# Shaping a nanobody against a DUF3768 protein

The target was a DUF3768 domain-containing protein from Alphaproteobacteria, possibly a single domain of it.

Target sequence: MTLTKAQSDISRRRDVFSADLVQGARADRIRQLNDRLRCQGDGGRVMITAGVAALPAAVQASIFAAIRSFAAFDGANDPFDEHDFGVVRTDATCACWKIDYYDRTLTAYSPDPAIPAVTIRVLTIMLGAEF

Starting nanobody (VHH): QVQLQESGGGLVQAGGSLRLSCAASGTILSGYDMGWYRQAPGKQREWVAGISQQGRTAYADFVKGRFTISRDNAKNTVFLQMNSLKPEDTAVYYCNRLGEVEDNPLFPWGKGTQVTVSS

Structure prediction before any mutation:
């Protein structure tokens, strides 16, 4: 075994390790920004669909409260650990919420969802059938 | 009307490989995060793999690097390359949007494709 092979192996491990840490920190930052919008209404725009707006006010309030307290993230609904989607059920209805990341012109996906200065973050609340 | 059609399943010996395809009509898949799911007899449908609109991929722990999800937006198709197959991978495999957990008549589940792995 030569030093060149050992150096190559270490370099490959270092590169993979560094990329994993950067991706983990980015996902953590995106998740924090998304949770702040969902739970506190801060850092983005909150939109509701006409279908949700047509529900009785008490039903709407139940949906919004369920969204603020939502914690049932798993691999099927949150595979990237960004907390950007969920389904809530109340006694009367099934609704879902989704956070999308746009560039500052609202014409394309954000250049970097971890950076608020280049992102318009939009939480949309809709009926389950509207998703 | 959105329709999803899974194909590529079959009978294969343990250790073998299969490549599944999911073709769509009535919608453009590139606008969605897509996933593969599976359902064995008597069990609930479980998530297997996902791919974002931007091409990021994620996998359930039980695939352990044996499966690869991919998409070809020009063909409106999502794929699942399945290597090192085990008998416990035997199931009907389905594609749908990530997060799709109930029947939605506007984006219904397909019939799936059967994968059977013999020991």

The target site centred on a loop bearing A76, N77, P79, F80 and the acidic E82 and D84, with R89, Y109 and F131 nearby. Numbering is sequential along each chain and follows no antibody scheme. All structures and outcomes here were computed, and none was measured.

Each variant was made from the working design, the best sequence so far, and its replacements were kept only if it scored above that design.

## 1. G50S+I51L+R56E+L98S

In the binder's CDR2, R56 lay against target F80 and formed a salt bridge with E82, while G50 and I51 made no consistent contact. L98 in CDR3 touched target P79. The variant scored far below the starting design and could not be placed reliably. Glutamate may have repelled E82, but no replacement was isolated.

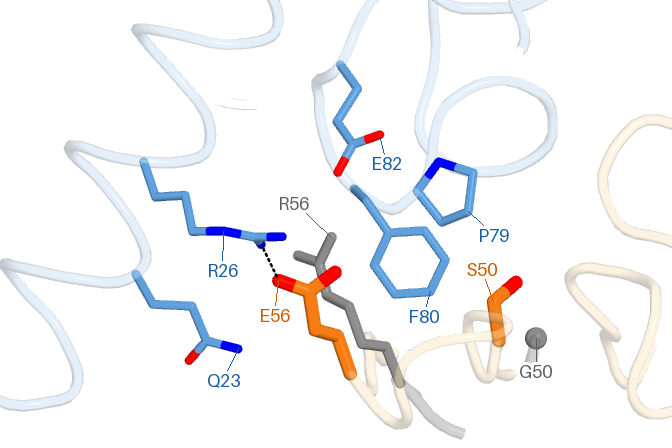
R56E and G50S near target P79, F80 and E82, with old side chains gray, new ones orange and target residues blue. In every panel, a dashed line is a polar contact in that particular model; the text counts only contacts that most of the models share.

## 2. V101I

Binder V101, in CDR3, grazed target R89. The replacement left predicted binding essentially unchanged. Isoleucine reached target V87 and G128, but binder E102 lost its salt bridge to R89, so gain and loss may have cancelled.

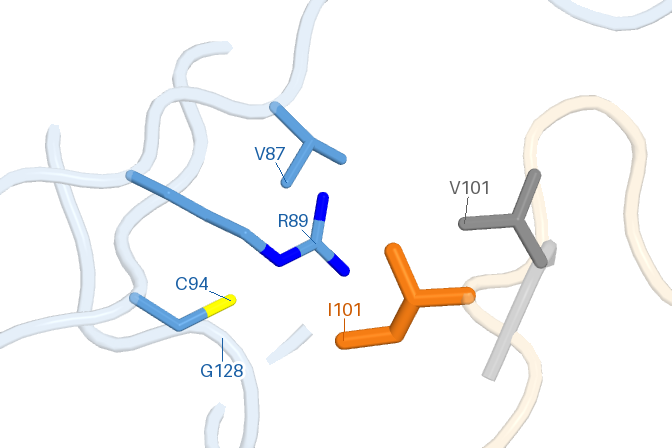
V101I beside target V87, R89 and G128.

## 3. G50L+T57G+A58S+L98I

In CDR2, G50 had no regular partner, T57 brushed target F80, and A58 rested on P79 and F80. Binder L98 also met P79. By the model, this variant was far less likely to bind. No dependable binding geometry emerged, leaving the cause unresolved.

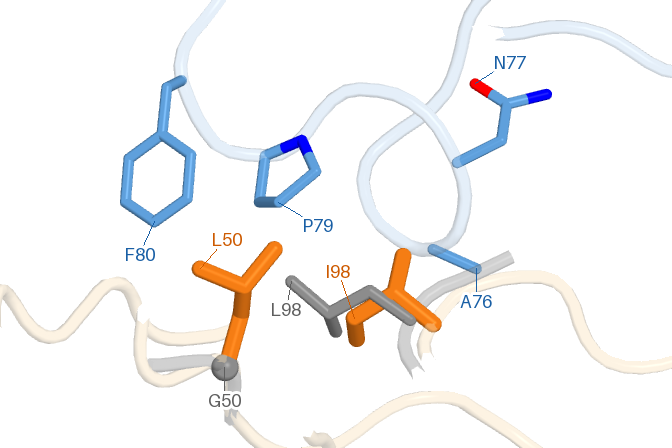
L98I and G50L, overlaid on the earlier pose, near target A76, P79 and F80.

## 4. R56I+T57F+R97P+V101D

Binder R56 engaged target F80 and E82, while T57 and V101 lightly touched F80 and R89, respectively. R97 in CDR3 leaned on target F131 and hydrogen-bonded to its backbone. The set was predicted to destabilize the complex severely and gave no trustworthy pose. Losing both arginines' polar contacts was one plausible cause, and proline's backbone restriction another.

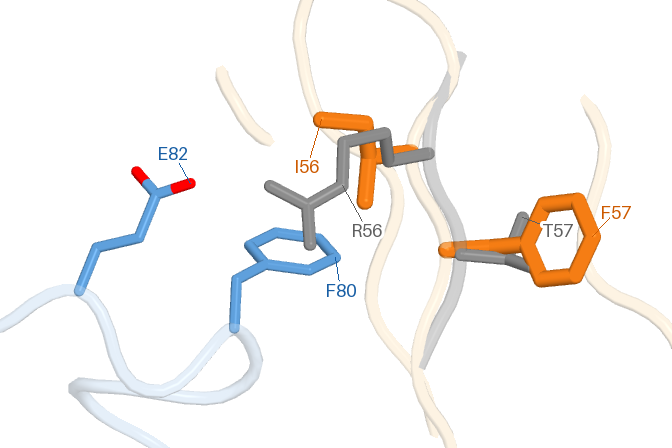
R56I and T57F, superimposed on the earlier pose, beside target F80 and E82.

## 5. Q54E

Q54, in the binder's CDR2, sat against target Y109. With glutamate there, the nanobody was predicted to bind far more weakly, and its placement became uncertain. The replacement added charge with little change in shape, but the contacts did not explain why this sequence tolerated it so poorly.

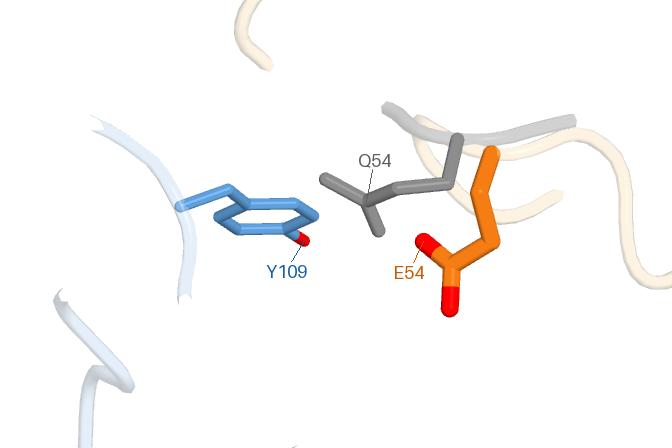
Q54E next to target Y109.

## 6. Q54E+R56D+L98I+G99R

Binder Q54 contacted target Y109, R56 met F80 and E82, and L98 touched P79. G99 in CDR3 shared a backbone hydrogen bond with target A76. The variant scored far below the working design, without a reliable structure for the complex. Aspartate facing E82 may have contributed, though the effects could not be separated.

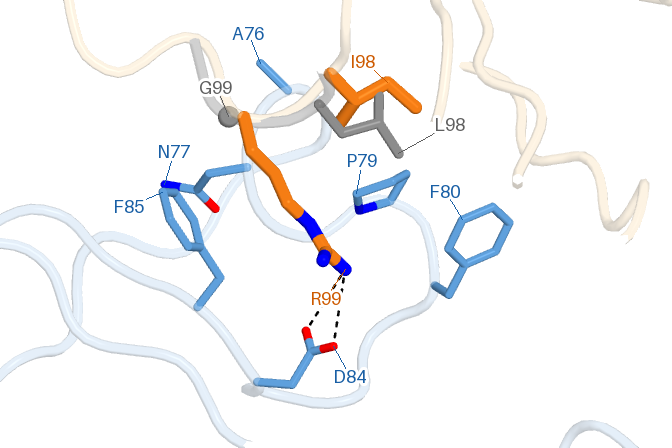
G99R and L98I near target A76, P79, F80 and F85.

## 7. R56K

Binder R56 combined packing against target F80 with charge pairing to E82. Lysine was predicted to destabilize the complex greatly, and no clear binding mode remained. Positive charge alone therefore seemed insufficient. Arginine's flat guanidinium group can lie on an aromatic ring while hydrogen-bonding to a carboxylate, which probably suited this spot.

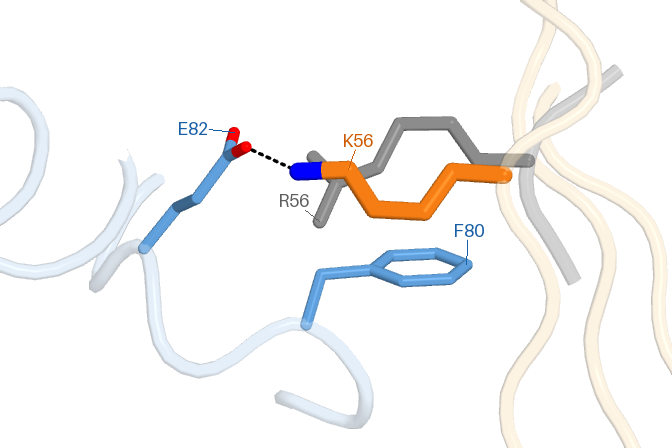
R56K beside target F80 and E82.

## 8. G99E

Binder G99 held target A76 through its backbone alone. Glutamate made binding far less likely, by the model, which could not settle on a pose. A carboxylate may have been poorly suited to surroundings that included the target's acidic D84 and nonpolar F85.

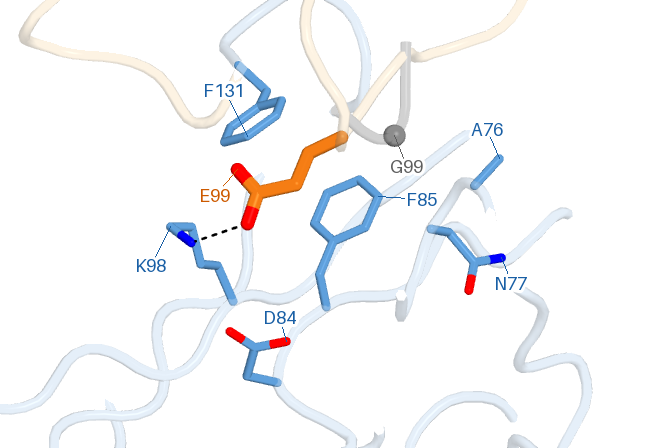
G99E among target A76, D84, F85 and K98.

## 9. G99F

Binder G99, bonded to the backbone of target A76, offered no side chain for packing. This variant was predicted to bind more tightly and became the working design.

F99 settled against target N77, P79 and F85, and binder V101 gained contacts with F85, G128 and F131. The backbone bond disappeared, as did binder L98's contact with P79 and binder E102's salt bridge to R89. Burying nonpolar surface apparently outweighed those losses.

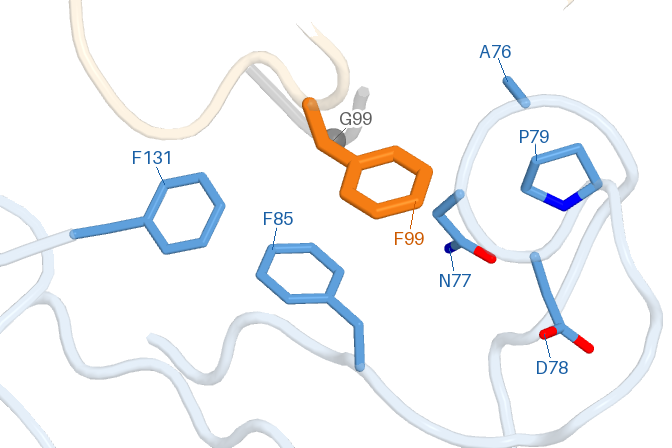
G99F among target N77, P79, F85 and F131.

## 10. R56I+A58L+R97D+F99W

All four binder residues lay in the interface: R56 on target F80 and E82, A58 on P79 and F80, R97 on F131, and F99 on N77, P79 and F85. Predicted binding was much weaker, with no credible pose. Removing the salt bridge or crowding the target loop could have been responsible, but tryptophan itself could not be judged.

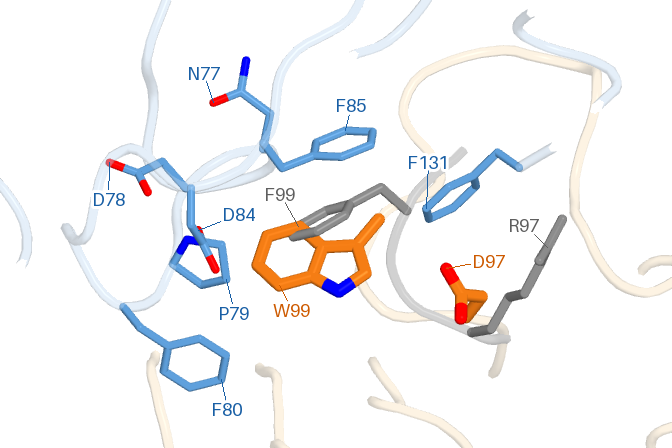
F99W and R97D, laid over the earlier pose, near target P79, F85 and F131.

## 11. G50I

Binder G50 now just reached target F80. Isoleucine scored far below glycine and left the complex poorly defined. There was probably too little room beside the target loop for a bulky, branched side chain.

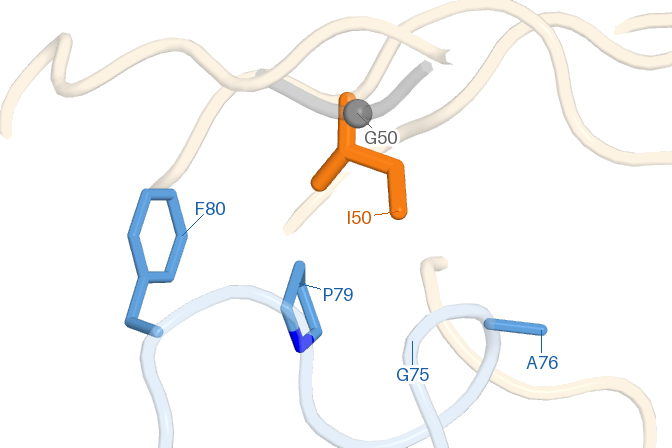
G50I facing target A76, P79 and F80.

## 12. I51V+S52N+F99Y+L106S

In CDR2, I51 skimmed target F80 and S52 rested against it. In CDR3, F99 covered target N77, P79 and F85, while L106 had no stable contact. Together, the replacements were predicted to stabilize the complex, and all four entered the working design.

Y99 retained the ring's contacts and added target K98. V51 and N52 met F80 as their predecessors had, and S106 brushed F131. Binder Q53 gained target Y109, and binder E100 made a backbone hydrogen bond to N77, although binder D33 came near the like-charged D84. Tyrosine's hydroxyl may have suited the patch's polar rim, but the credit belonged to the set.

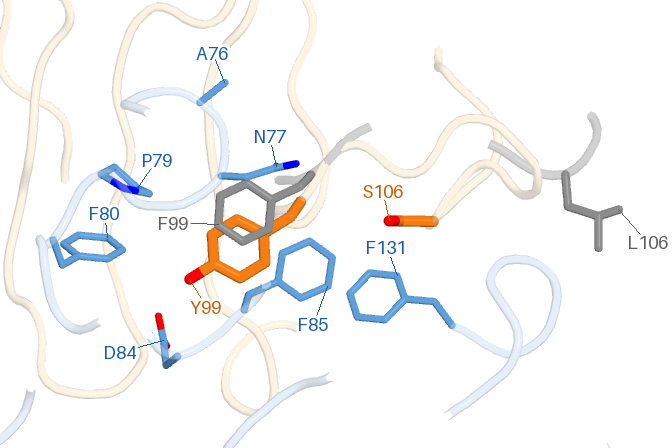
F99Y and L106S near target N77, P79, F85 and F131.

## 13. Y99G

Binder Y99 spanned target N77, P79, F85 and K98. Restoring glycine was predicted to weaken binding sharply. G99 only grazed target A76, F85 and F131. Binder Q53 also left Y109, and the hydrogen bonds from binder R56 to F80 and E100 to N77 vanished. The ring thus seemed to help seat both CDR2 and CDR3.

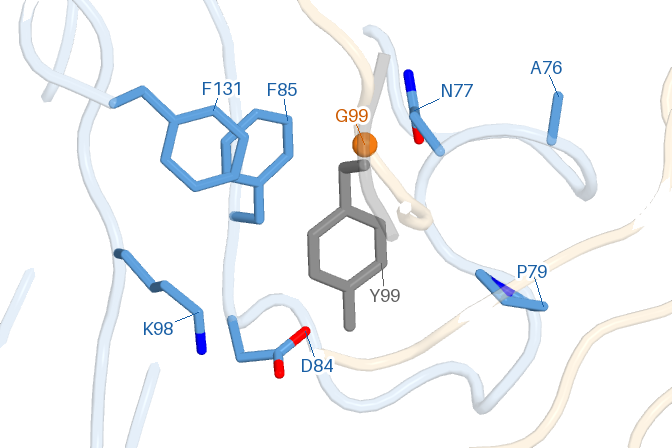
Y99G among target N77, P79, F85 and K98.

## 14. G50A+Q54L+Y99Q+N104D

Binder G50 lightly touched target F80, as Q54 did Y109 and P113. Y99 lay across target N77, P79, F85 and K98, and N104 in CDR3 contacted A129 and hydrogen-bonded to its backbone. The combination scored far below the working design.

A50 pressed against target P79 and F80, and L54 against Y109 and P113. However, Q99 met only F85 and F131, D104 merely skimmed F131, and binder E100 lost its bond to N77. Removing the ring was a likely contributor, given variant 13, though not isolated here.

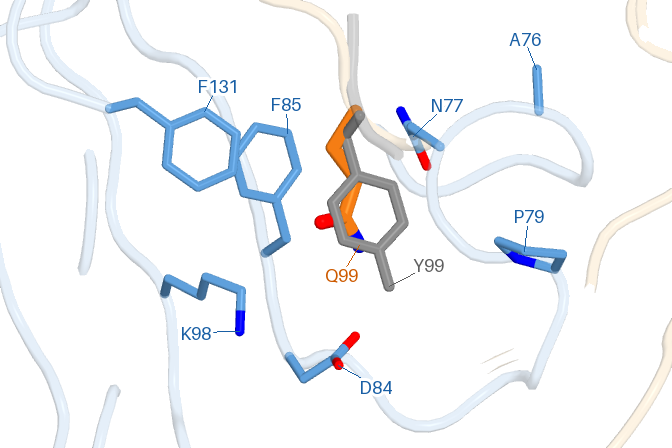
Y99Q near target N77, P79, F85 and F131.

## 15. L98I

Binder L98 now leaned on target F80. Its isomer was predicted to bind more weakly. I98 touched both P79 and F80, but binder Y99 exchanged P79 for F131, and framework residue W47 lost target A76. Branching closer to the backbone may have displaced these neighbours.

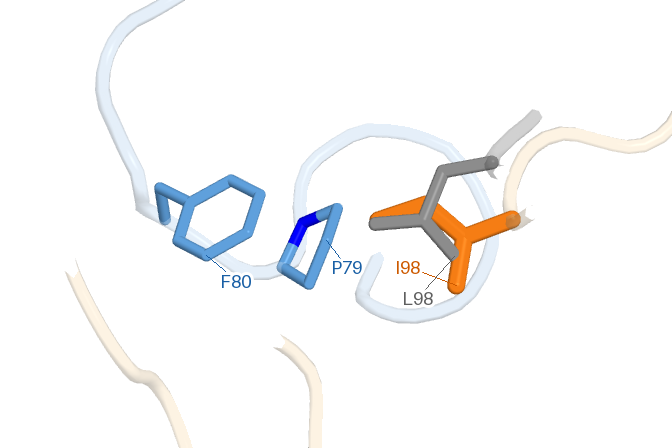
L98I beside target P79 and F80.

## 16. V101I

Binder V101 nestled against target F85, G128 and F131. The variant scored about level with the working design, so valine stayed. Isoleucine additionally reached target V87 and C96, but valine may already have supplied most of the useful packing.

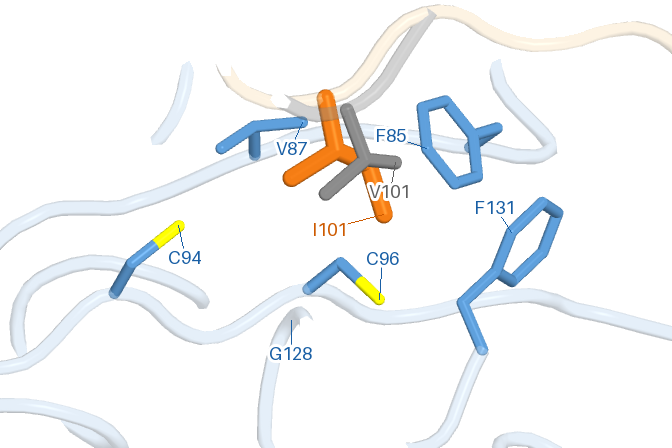
V101I among target F85, V87, C96, G128 and F131.

## 17. Q54E

Binder Q54 now made only glancing contact with target Y109 and P113. Glutamate was predicted to stabilize the complex and was kept. E54 lay against Y109 and formed a salt bridge with target R26, which presumably outweighed repulsion from nearby E82. The same replacement had scored far below the start in variant 5, so the intervening changes may have positioned CDR2 to use the charge.

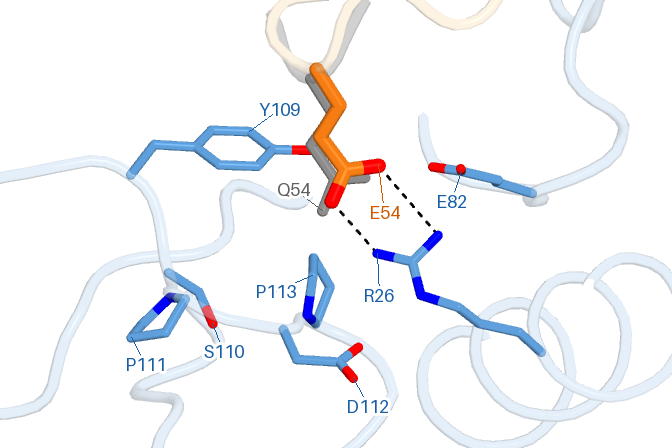
Q54E near target R26, E82, Y109 and P113.

## What the predictions favored

The best design was variant 17, carrying I51V+S52N+Q54E+G99Y+L106S relative to the start. It scored far above the starting nanobody, with a confidently modelled interface.

Final sequence: QVQLQESGGGLVQAGGSLRLSCAASGTILSGYDMGWYRQAPGKQREWVAGVNQEGRTAYADFVKGRFTISRDNAKNTVFLQMNSLKPEDTAVYYCNRLYEVEDNPSFPWGKGTQVTVSS

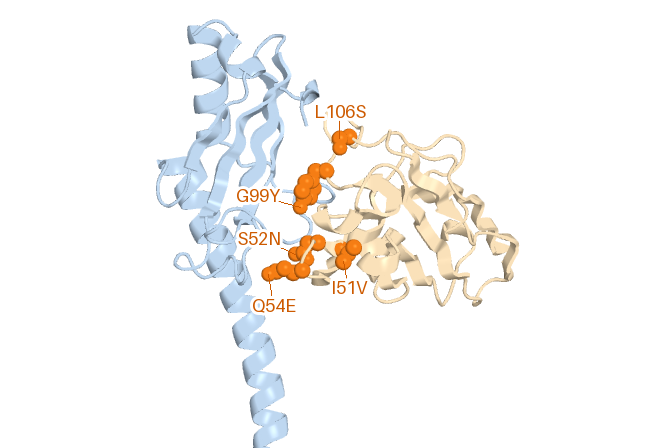
The final complex, with the target pale blue, the binder pale orange and side chains that differ from the start as orange spheres.

In CDR3, the predictions favored phenylalanine or tyrosine at position 99, against target N77, P79 and F85. Leucine was preferred to isoleucine at 98, while either valine or isoleucine at 101 suited the patch around target F85 and F131. In CDR2, they favored arginine at 56 for target F80 and E82, and glutamate at 54 for target R26, though only with the other retained replacements present. Binder W47, N52 and A58 lined the central target loop, while Q53 met Y109 and R97 met F131, but none was tested alone.

The predictions argued against bulk at binder position 50, even lysine in place of R56, and glycine or glutamate at 99. Extra contacts did not guarantee tighter predicted binding, especially when neighbouring residues lost theirs.